# Fitting a minibinder to hypoxanthine-guanine phosphoribosyltransferase

The binder covers a patch of leucine, methionine and aromatic side chains on hypoxanthine-guanine phosphoribosyltransferase, a purine salvage enzyme. Charged residues border the patch. The starting design has 65 residues, forming two helices and an arginine-rich tail.

Target: MRAVLDTADCLYDEAQVRAAYDALGQQISAVYAALDPLVLLVMTGGFVAGAEVLRRLRFPLQLDYLHATRYRDRTQGADVVWKHRPEKALRGRHVLVIDDILDEGGTLADVRRSLAHEQPASLRIAVLADKQHDRRVAGAHAEFVGLKLPDRYVFGCGMDYKGYWRQLPAIYAVKGL

Starting binder: MEEFEWLYQMMELFLKLIKNVKKNGGVMTEENWREVIQLSEIASRKMRETLEEYYRKHGRRPRRR

In silico complex, binder last:
Amino acid sequence: MRAVLDTADCLYDEAQVRAAYDALGQQISAVYAALDPLVLLVMTGGFVAGAEVLRRLRFPLQLDYLHATRYRDRTQGADVVWKHRPEKALRGRHVLVIDDILDEGGTLADVRRSLAHEQPASLRIAVLADKQHDRRVAGAHAEFVGLKLPDRYVFGCGMDYKGYWRQLPAIYAVKGL
Amino acid sequence: MEEFEWLYQMMELFLKLIKNVKKNGGVMTEENWREVIQLSEIASRKMRETLEEYYRKHGRRPRRR
């Protein structure tokens, strides 16, 4: 795995990533500071971005996490397989979901749809990074975006390459990909 | 590798913090805020040290496109 980092392109350095977290924190605070939102951190990949954004939200909020996978055969209303579902009733709450990256967005779209059925007062998604390509699943979007990425294989800031390099403070792209 | 296990340990500590917040109805206390800030600052420092050690050992610098 050292070879992949040796040849990677650095898309955003640590200072740029930290500035993106600051901007996300400011944008989210402008909307939510007086709303007492339920903030949901997406596990596992979103842990780093979730913690970094959360520390910047200096106002009353309620906290939980979610961990979900996509149900491959989408029969009969089974949109999401929950490993951890938020415990609070969402009806009438302002809900913000925080994740690391929006790529094709299938799981996030399924999560948004499932949570929306509980009729929250609002439901929005924040991501550190939004990958720019034409393979977006219908309904997959984020209302708060820290950085835009080219259509490449990225790692760092909680995002991994084959289980490696989540612990890097910058965003890299695998050479040639 | 032992030098990269710290991120997993930090994730476990963060999940434990979330579970403790949920025991209090999901409401963040002042102590919970201090814990989030402390964990994120430690993680940020360790991530920076990881990259600095990699550069020091291998001499590689990030390329910009």

All structures and outcomes here are computed rather than measured, so real binding may differ. Each mutant is made from the current lead, the best design so far, and compared with it. Changes are always in the binder.

## 1. M28L, Y54F, R63W

Q: Loop residue M28 touches target L63, Y54 in helix 2 hydrogen-bonds to target R2 and D6, and tail residue R63 pairs with target D9. With M28L, Y54F and R63W, does the predicted hold change?

A: Yes, it weakens sharply, and no reliable binding position emerges. Losing Y54's hydroxyl may contribute, but the changes cannot be separated.

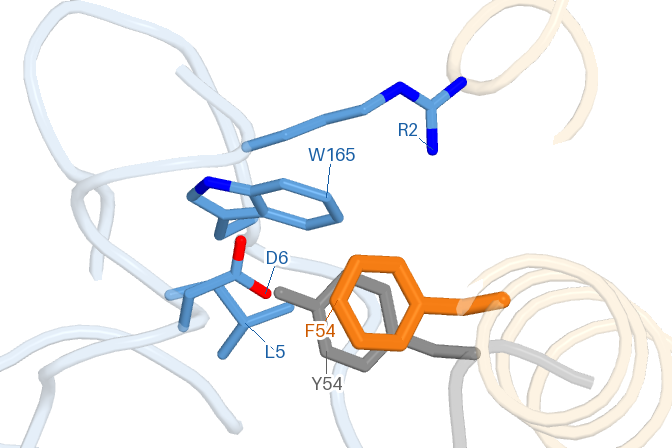
Y54F beside target R2, L5, D6 and W165, with the old side chain gray, the new one orange and target residues blue. Throughout, dashed lines are the polar contacts of just the one model drawn; a bond that most other predictions lack is treated as absent in the text.

## 2. F14Y, I18L, Y54E

Q: In helix 1, F14 lies against target L41, M43, F47, A51 and L54, and I18 against target L63, D64 and Y65. Would F14Y and I18L, with Y54E at the D6 hydrogen bond, make a stronger or weaker predicted binder?

A: Much weaker. E54 forms a salt bridge with target R2 but loses D6, while Y14 keeps only target F47 and A51. A hydroxyl may suit this greasy patch poorly.

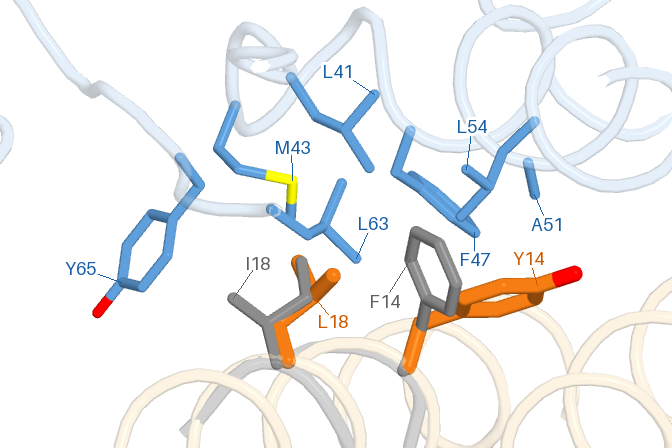
F14Y and I18L among target L41, M43, F47, L63 and Y65.

## 3. L15M, K22R, R64M

Q: L15 touches target M43 and Y65, K22 pairs with target D64 and E87, and R64 with target D13. After L15M, K22R and R64M, how well should it bind?

A: Less well, by prediction. M15 keeps its partners, but R22 loses a hydrogen bond to target H84 and M64 cannot form a salt bridge. Either loss could matter.

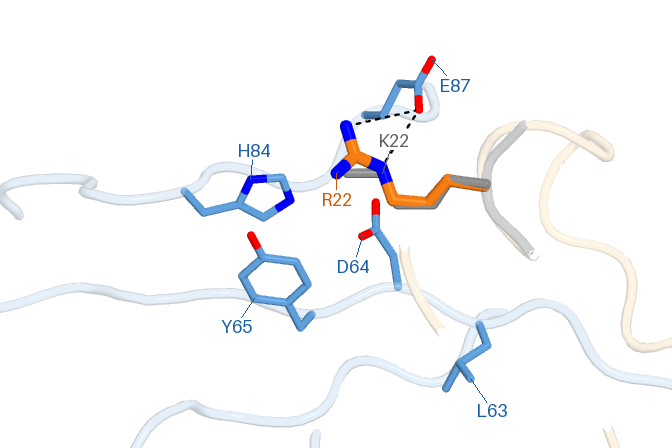
K22R near target D64, H84 and E87.

## 4. F14V, V36R, P62N

Q: F14 sits in the hydrophobic patch, V36 meets target L54 and R55, and P62 rests on target Y172. Where do F14V, V36R and P62N rank in predicted binding?

A: Far below the current lead, with no dependable placement. Valine probably underfills the patch, and R36 could repel target R55.

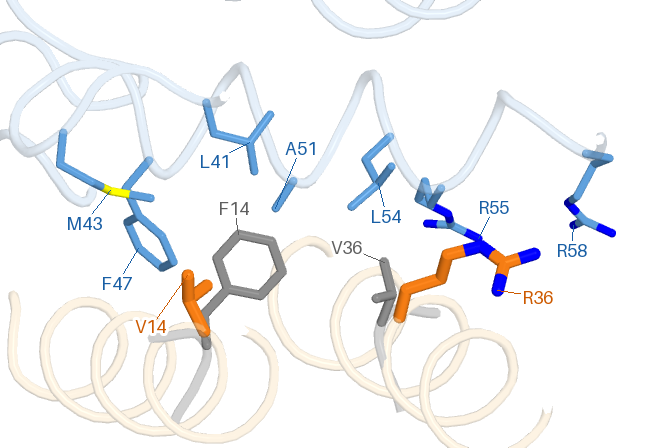
F14V and V36R laid onto the earlier design's pose, near target F47, L54 and R55.

## 5. L15F, W33F

Q: L15 contacts target M43 and Y65, while W33 in helix 2 contacts target L54, L57 and L61. Are L15F and W33F deleterious to predicted binding?

A: No, they help, and this mutant becomes the current lead. F15 adds target T44, F33 trades target L54 for R58, and binder M28 gains a backbone hydrogen bond to target L61. The pair may let the helices settle more snugly.

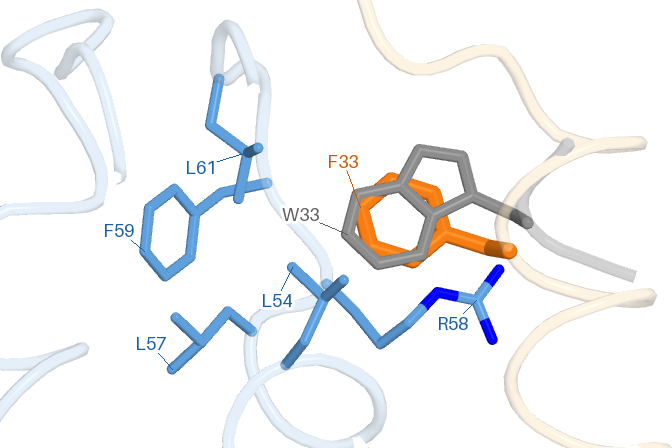
W33F beside target L54, L57, R58 and L61.

## 6. V27I, K57H, R63E

Q: V27 touches target Q62, K57 sits near the like-charged target R2, and R63 bonds backbone to backbone with target C10. Do V27I, K57H and R63E alter the modelled grip?

A: Yes, it loosens greatly. I27 keeps its partner, while H57 and E63 make no lasting contact. Binder S44 also loses its bond to target R18. These losses do not clearly explain so large a drop.

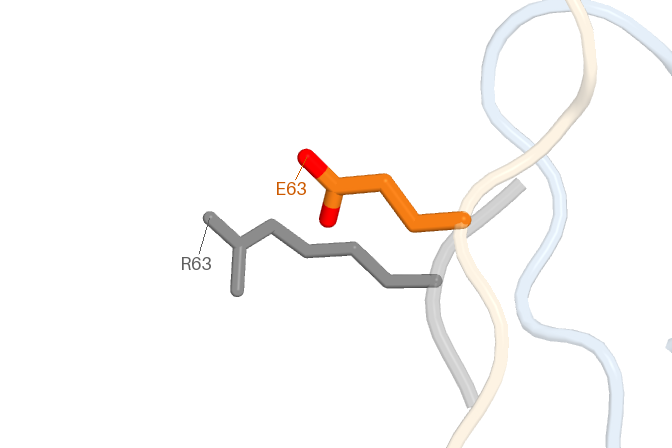
R63E, with no target residue close enough to draw.

## 7. S40P, P62R

Q: S40 hydrogen-bonds to target R55, and P62 leans on target L5 and Y172. Would S40P and P62R strengthen or weaken predicted binding?

A: Weaken it severely, leaving the binder's position uncertain. Proline lacks the backbone NH a helix needs, so P40 may disrupt helix 2.

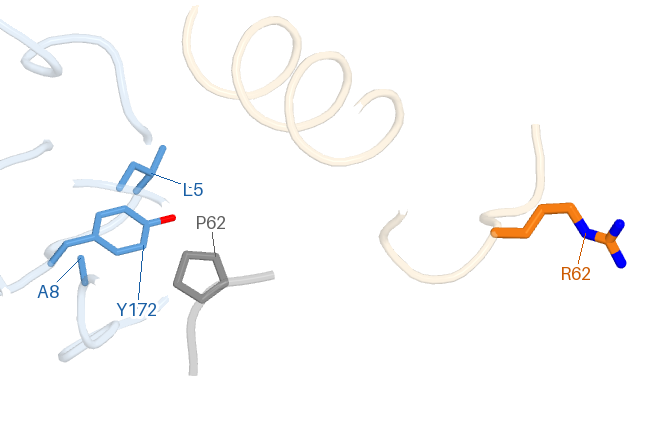
P62R laid onto the earlier design's pose, near target L5, A8 and Y172.

## 8. F4Y, W6Q, F33L

Q: F4 has no consistent partner, W6 touches target Q167, and F33 meets target L57, R58 and L61. How well is the binder expected to bind after F4Y, W6Q and F33L?

A: Far less well. Y4 reaches target Y164, but Q6 only grazes target Q167, and L33 leaves both target leucines for R55 and R58. Removing two aromatic side chains probably costs useful packing.

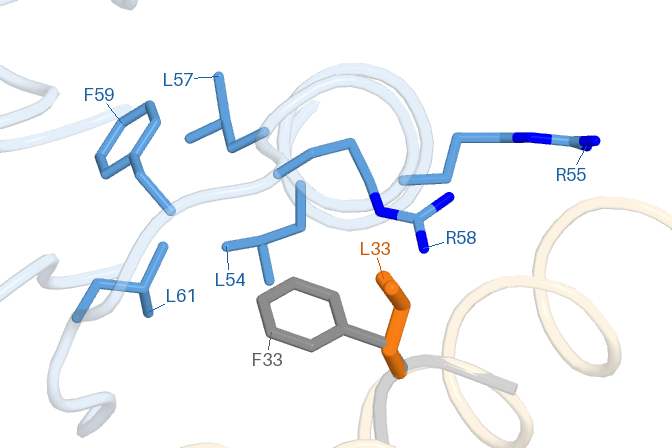
F33L near target R55, L57, R58 and L61.

## 9. L7N, K22R

Q: L7 nestles against target F47, R166 and Q167, and K22 bonds to target D64, H84 and E87. How do L7N and K22R rank in predicted binding?

A: Far below the current lead. R22 retains those bonds, whereas N7 only brushes target G163 and R166. The likelier cause is a polar amide replacing hydrophobic packing.

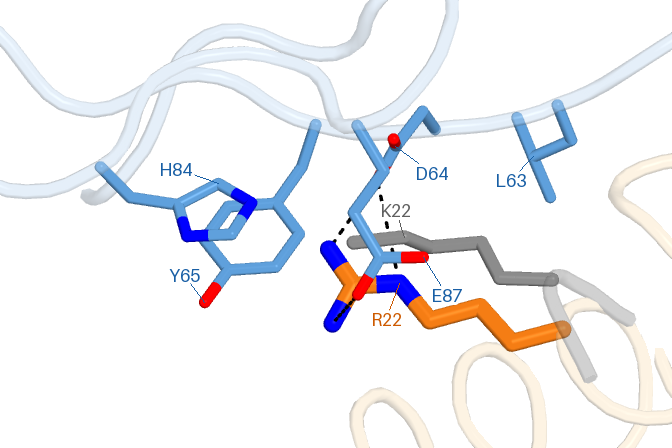
K22R beside target D64, H84 and E87.

## 10. R48N, P62Q, R65K

Q: R48 pairs with target E14, P62 touches target L5 and Y172, and R65 makes a backbone bond to target C10. Are R48N, P62Q and R65K predicted to harm binding?

A: Yes, badly; no convincing complex forms. Neutral N48 cannot keep the salt bridge, though losing P62 may also matter.

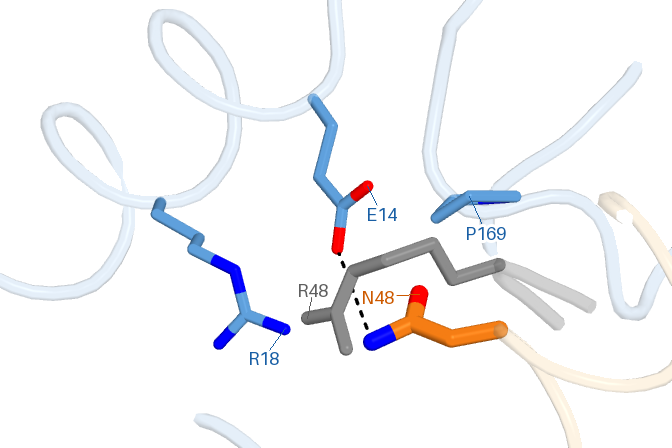
R48N near target E14, R18 and P169.

## 11. F14W, F15Y, E41R

Q: F14 covers target L41, F47, A51 and L54, F15 covers target M43, T44 and Y65, and E41 pairs with target R55. Do F14W, F15Y and E41R change the predicted hold?

A: Yes, it falls steeply, with no trustworthy placement. Larger rings may fit poorly, and R41 would turn attraction into repulsion.

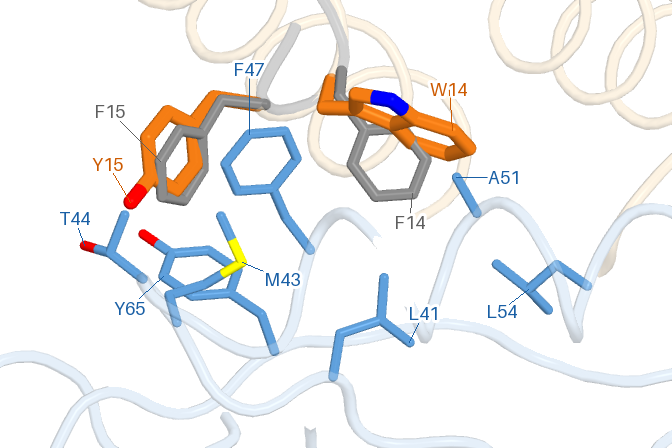
F14W and F15Y among target L41, M43, F47 and Y65.

## 12. F15D, S40A

Q: F15 rests on target M43, T44 and Y65, and S40 bonds to target R55. Would F15D and S40A give a stronger or weaker modelled binder?

A: Much weaker, and its position is unresolved. Burying aspartate's charge against a largely nonpolar surface is the likelier problem.

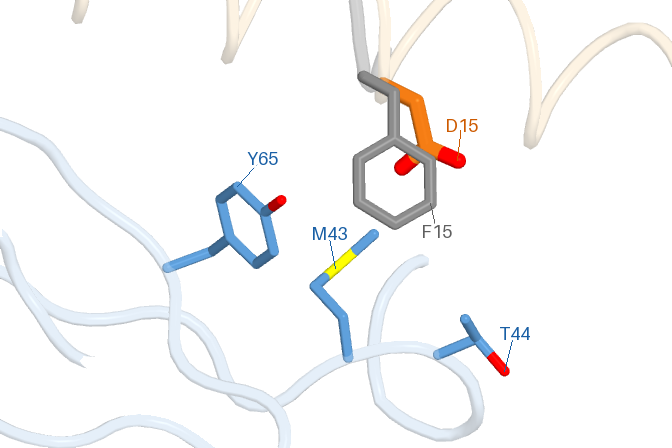
F15D laid onto the earlier design's pose, near target M43, T44 and Y65.

## 13. I18P, Y54F

Q: I18 touches target D64 and Y65, while Y54 hydrogen-bonds to target R2 and D6. After I18P and Y54F, how good is predicted binding?

A: Far poorer, with no credible pose. Proline may kink helix 1, and phenylalanine lacks tyrosine's hydrogen-bonding hydroxyl.

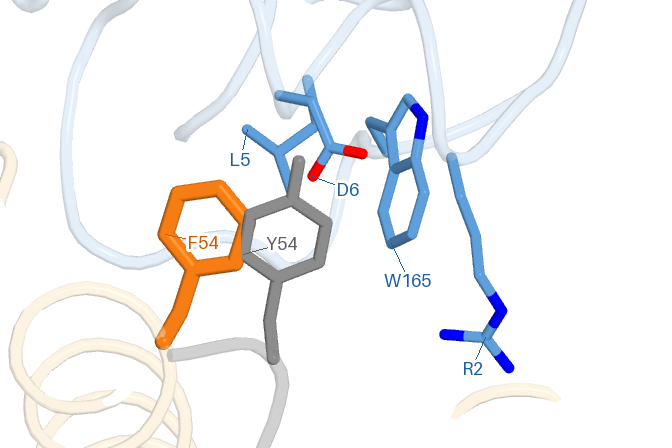
Y54F near target R2, L5, D6 and W165.

## 14. F14Y, S44D

Q: F14 lies on target L41, F47, A51 and L54, and S44 hydrogen-bonds to target R18 and E52. Where do F14Y and S44D place the binder in predicted binding?

A: Far below the current lead, without a reliable docking position. Y14 again brings a hydroxyl to the hydrophobic patch, and D44 may repel target E52.

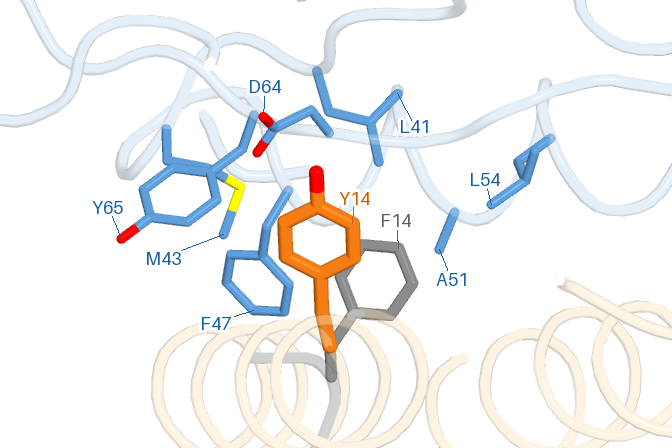
F14Y laid onto the earlier design's pose, among target L41, F47, A51 and L54.

## 15. F33W, Y54V, R64H

Q: F33 meets target L57, R58 and L61, Y54 lies on target L5 and W165, and R64 pairs with target D13. Are F33W, Y54V and R64H deleterious to modelled binding?

A: Yes, strongly, and the complex is uncertain. Valine offers neither tyrosine's ring nor its hydroxyl, making Y54V a plausible cause.

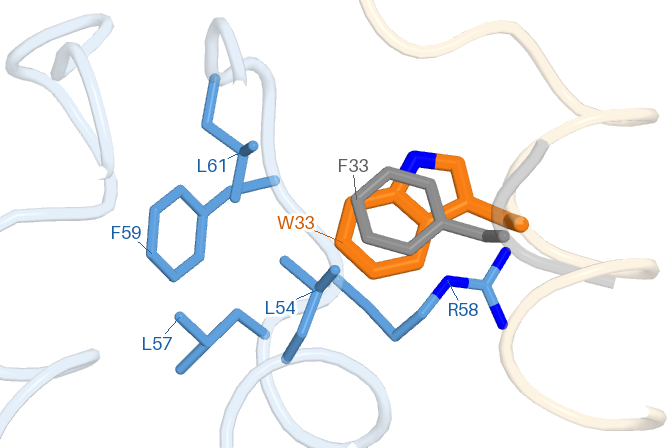
F33W near target L54, L57, R58 and L61.

## 16. F15I, F33W

Q: F15 spans target M43, T44 and Y65, and F33 spans target L57, R58 and L61. Do F15I and F33W affect the predicted grip?

A: Yes, it weakens. W33 adds target L54, but I15 keeps only target Y65. The shorter, branched isoleucine probably covers too little surface, though W33 may share responsibility.

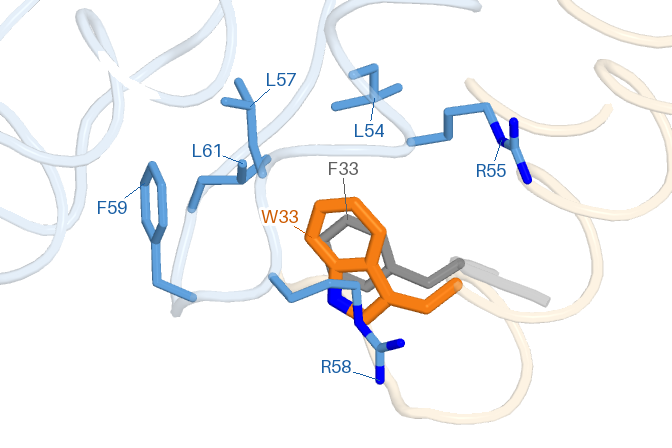
F33W beside target L54, L57, R58 and L61.

## 17. W6F, S40A, R64K

Q: W6 touches target Q167, S40 bonds to target R55, and R64 pairs with target D13. Would W6F, S40A and R64K make predicted binding stronger or weaker?

A: Stronger, giving a new current lead. F6 adds target V48, and A40 tucks against target A51, E52 and R55, while K64 loses the salt bridge and only skims target C10. Binder E2 also pairs with target R2. Better nonpolar packing may outweigh the lost polar bonds. S40A's presence here suggests that F15D drove the drop in mutant 12.

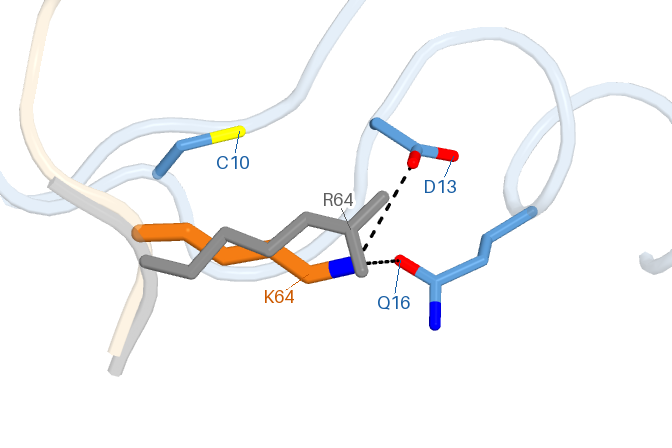
R64K near target C10, D13 and Q16.

## What the target wants

The best design is mutant 17, carrying W6F, L15F, W33F, S40A and R64K. Its predicted binding is far better than the starting design's, and its interface is modelled with confidence.

Final binder: MEEFEFLYQMMELFFKLIKNVKKNGGVMTEENFREVIQLAEIASRKMRETLEEYYRKHGRRPRKR

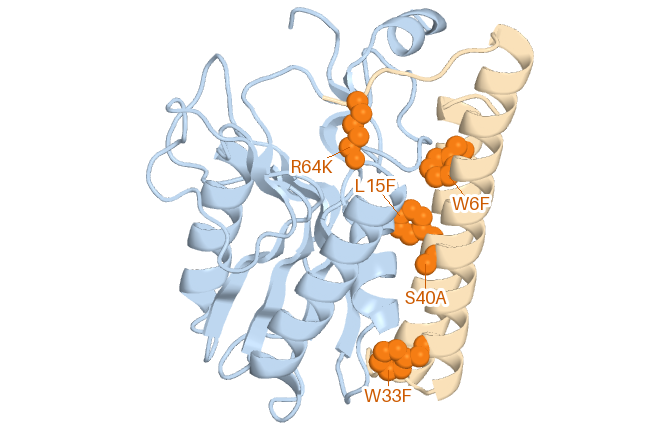
The final complex, with the target pale blue, the binder pale orange and side chains that differ from the start as orange spheres.

Because changes always came in groups, preferences at single positions are inferences. The predictions favor a hydrophobic face on helix 1: binder L7, F14, F15 and I18 against target L41, M43, F47, L63 and Y65, with phenylalanine at binder position 6 reaching target V48.

On helix 2, they favor F33 against target L61, a small A40 beside target A51, and Y54, whose ring meets target L5 and W165 while it hydrogen-bonds to target D6. Every mutant replacing F14 or Y54 ranks far lower.

Around the edge, the favored design pairs binder K22 with target E87, binder E41 with target R55, and binder R48 with target E14. Its tail makes no firm contact, although every mutant replacing P62 also ranks far lower.

The predictions argue against prolines within the helices, polar or undersized side chains on the hydrophobic face, and positive charges facing target R55.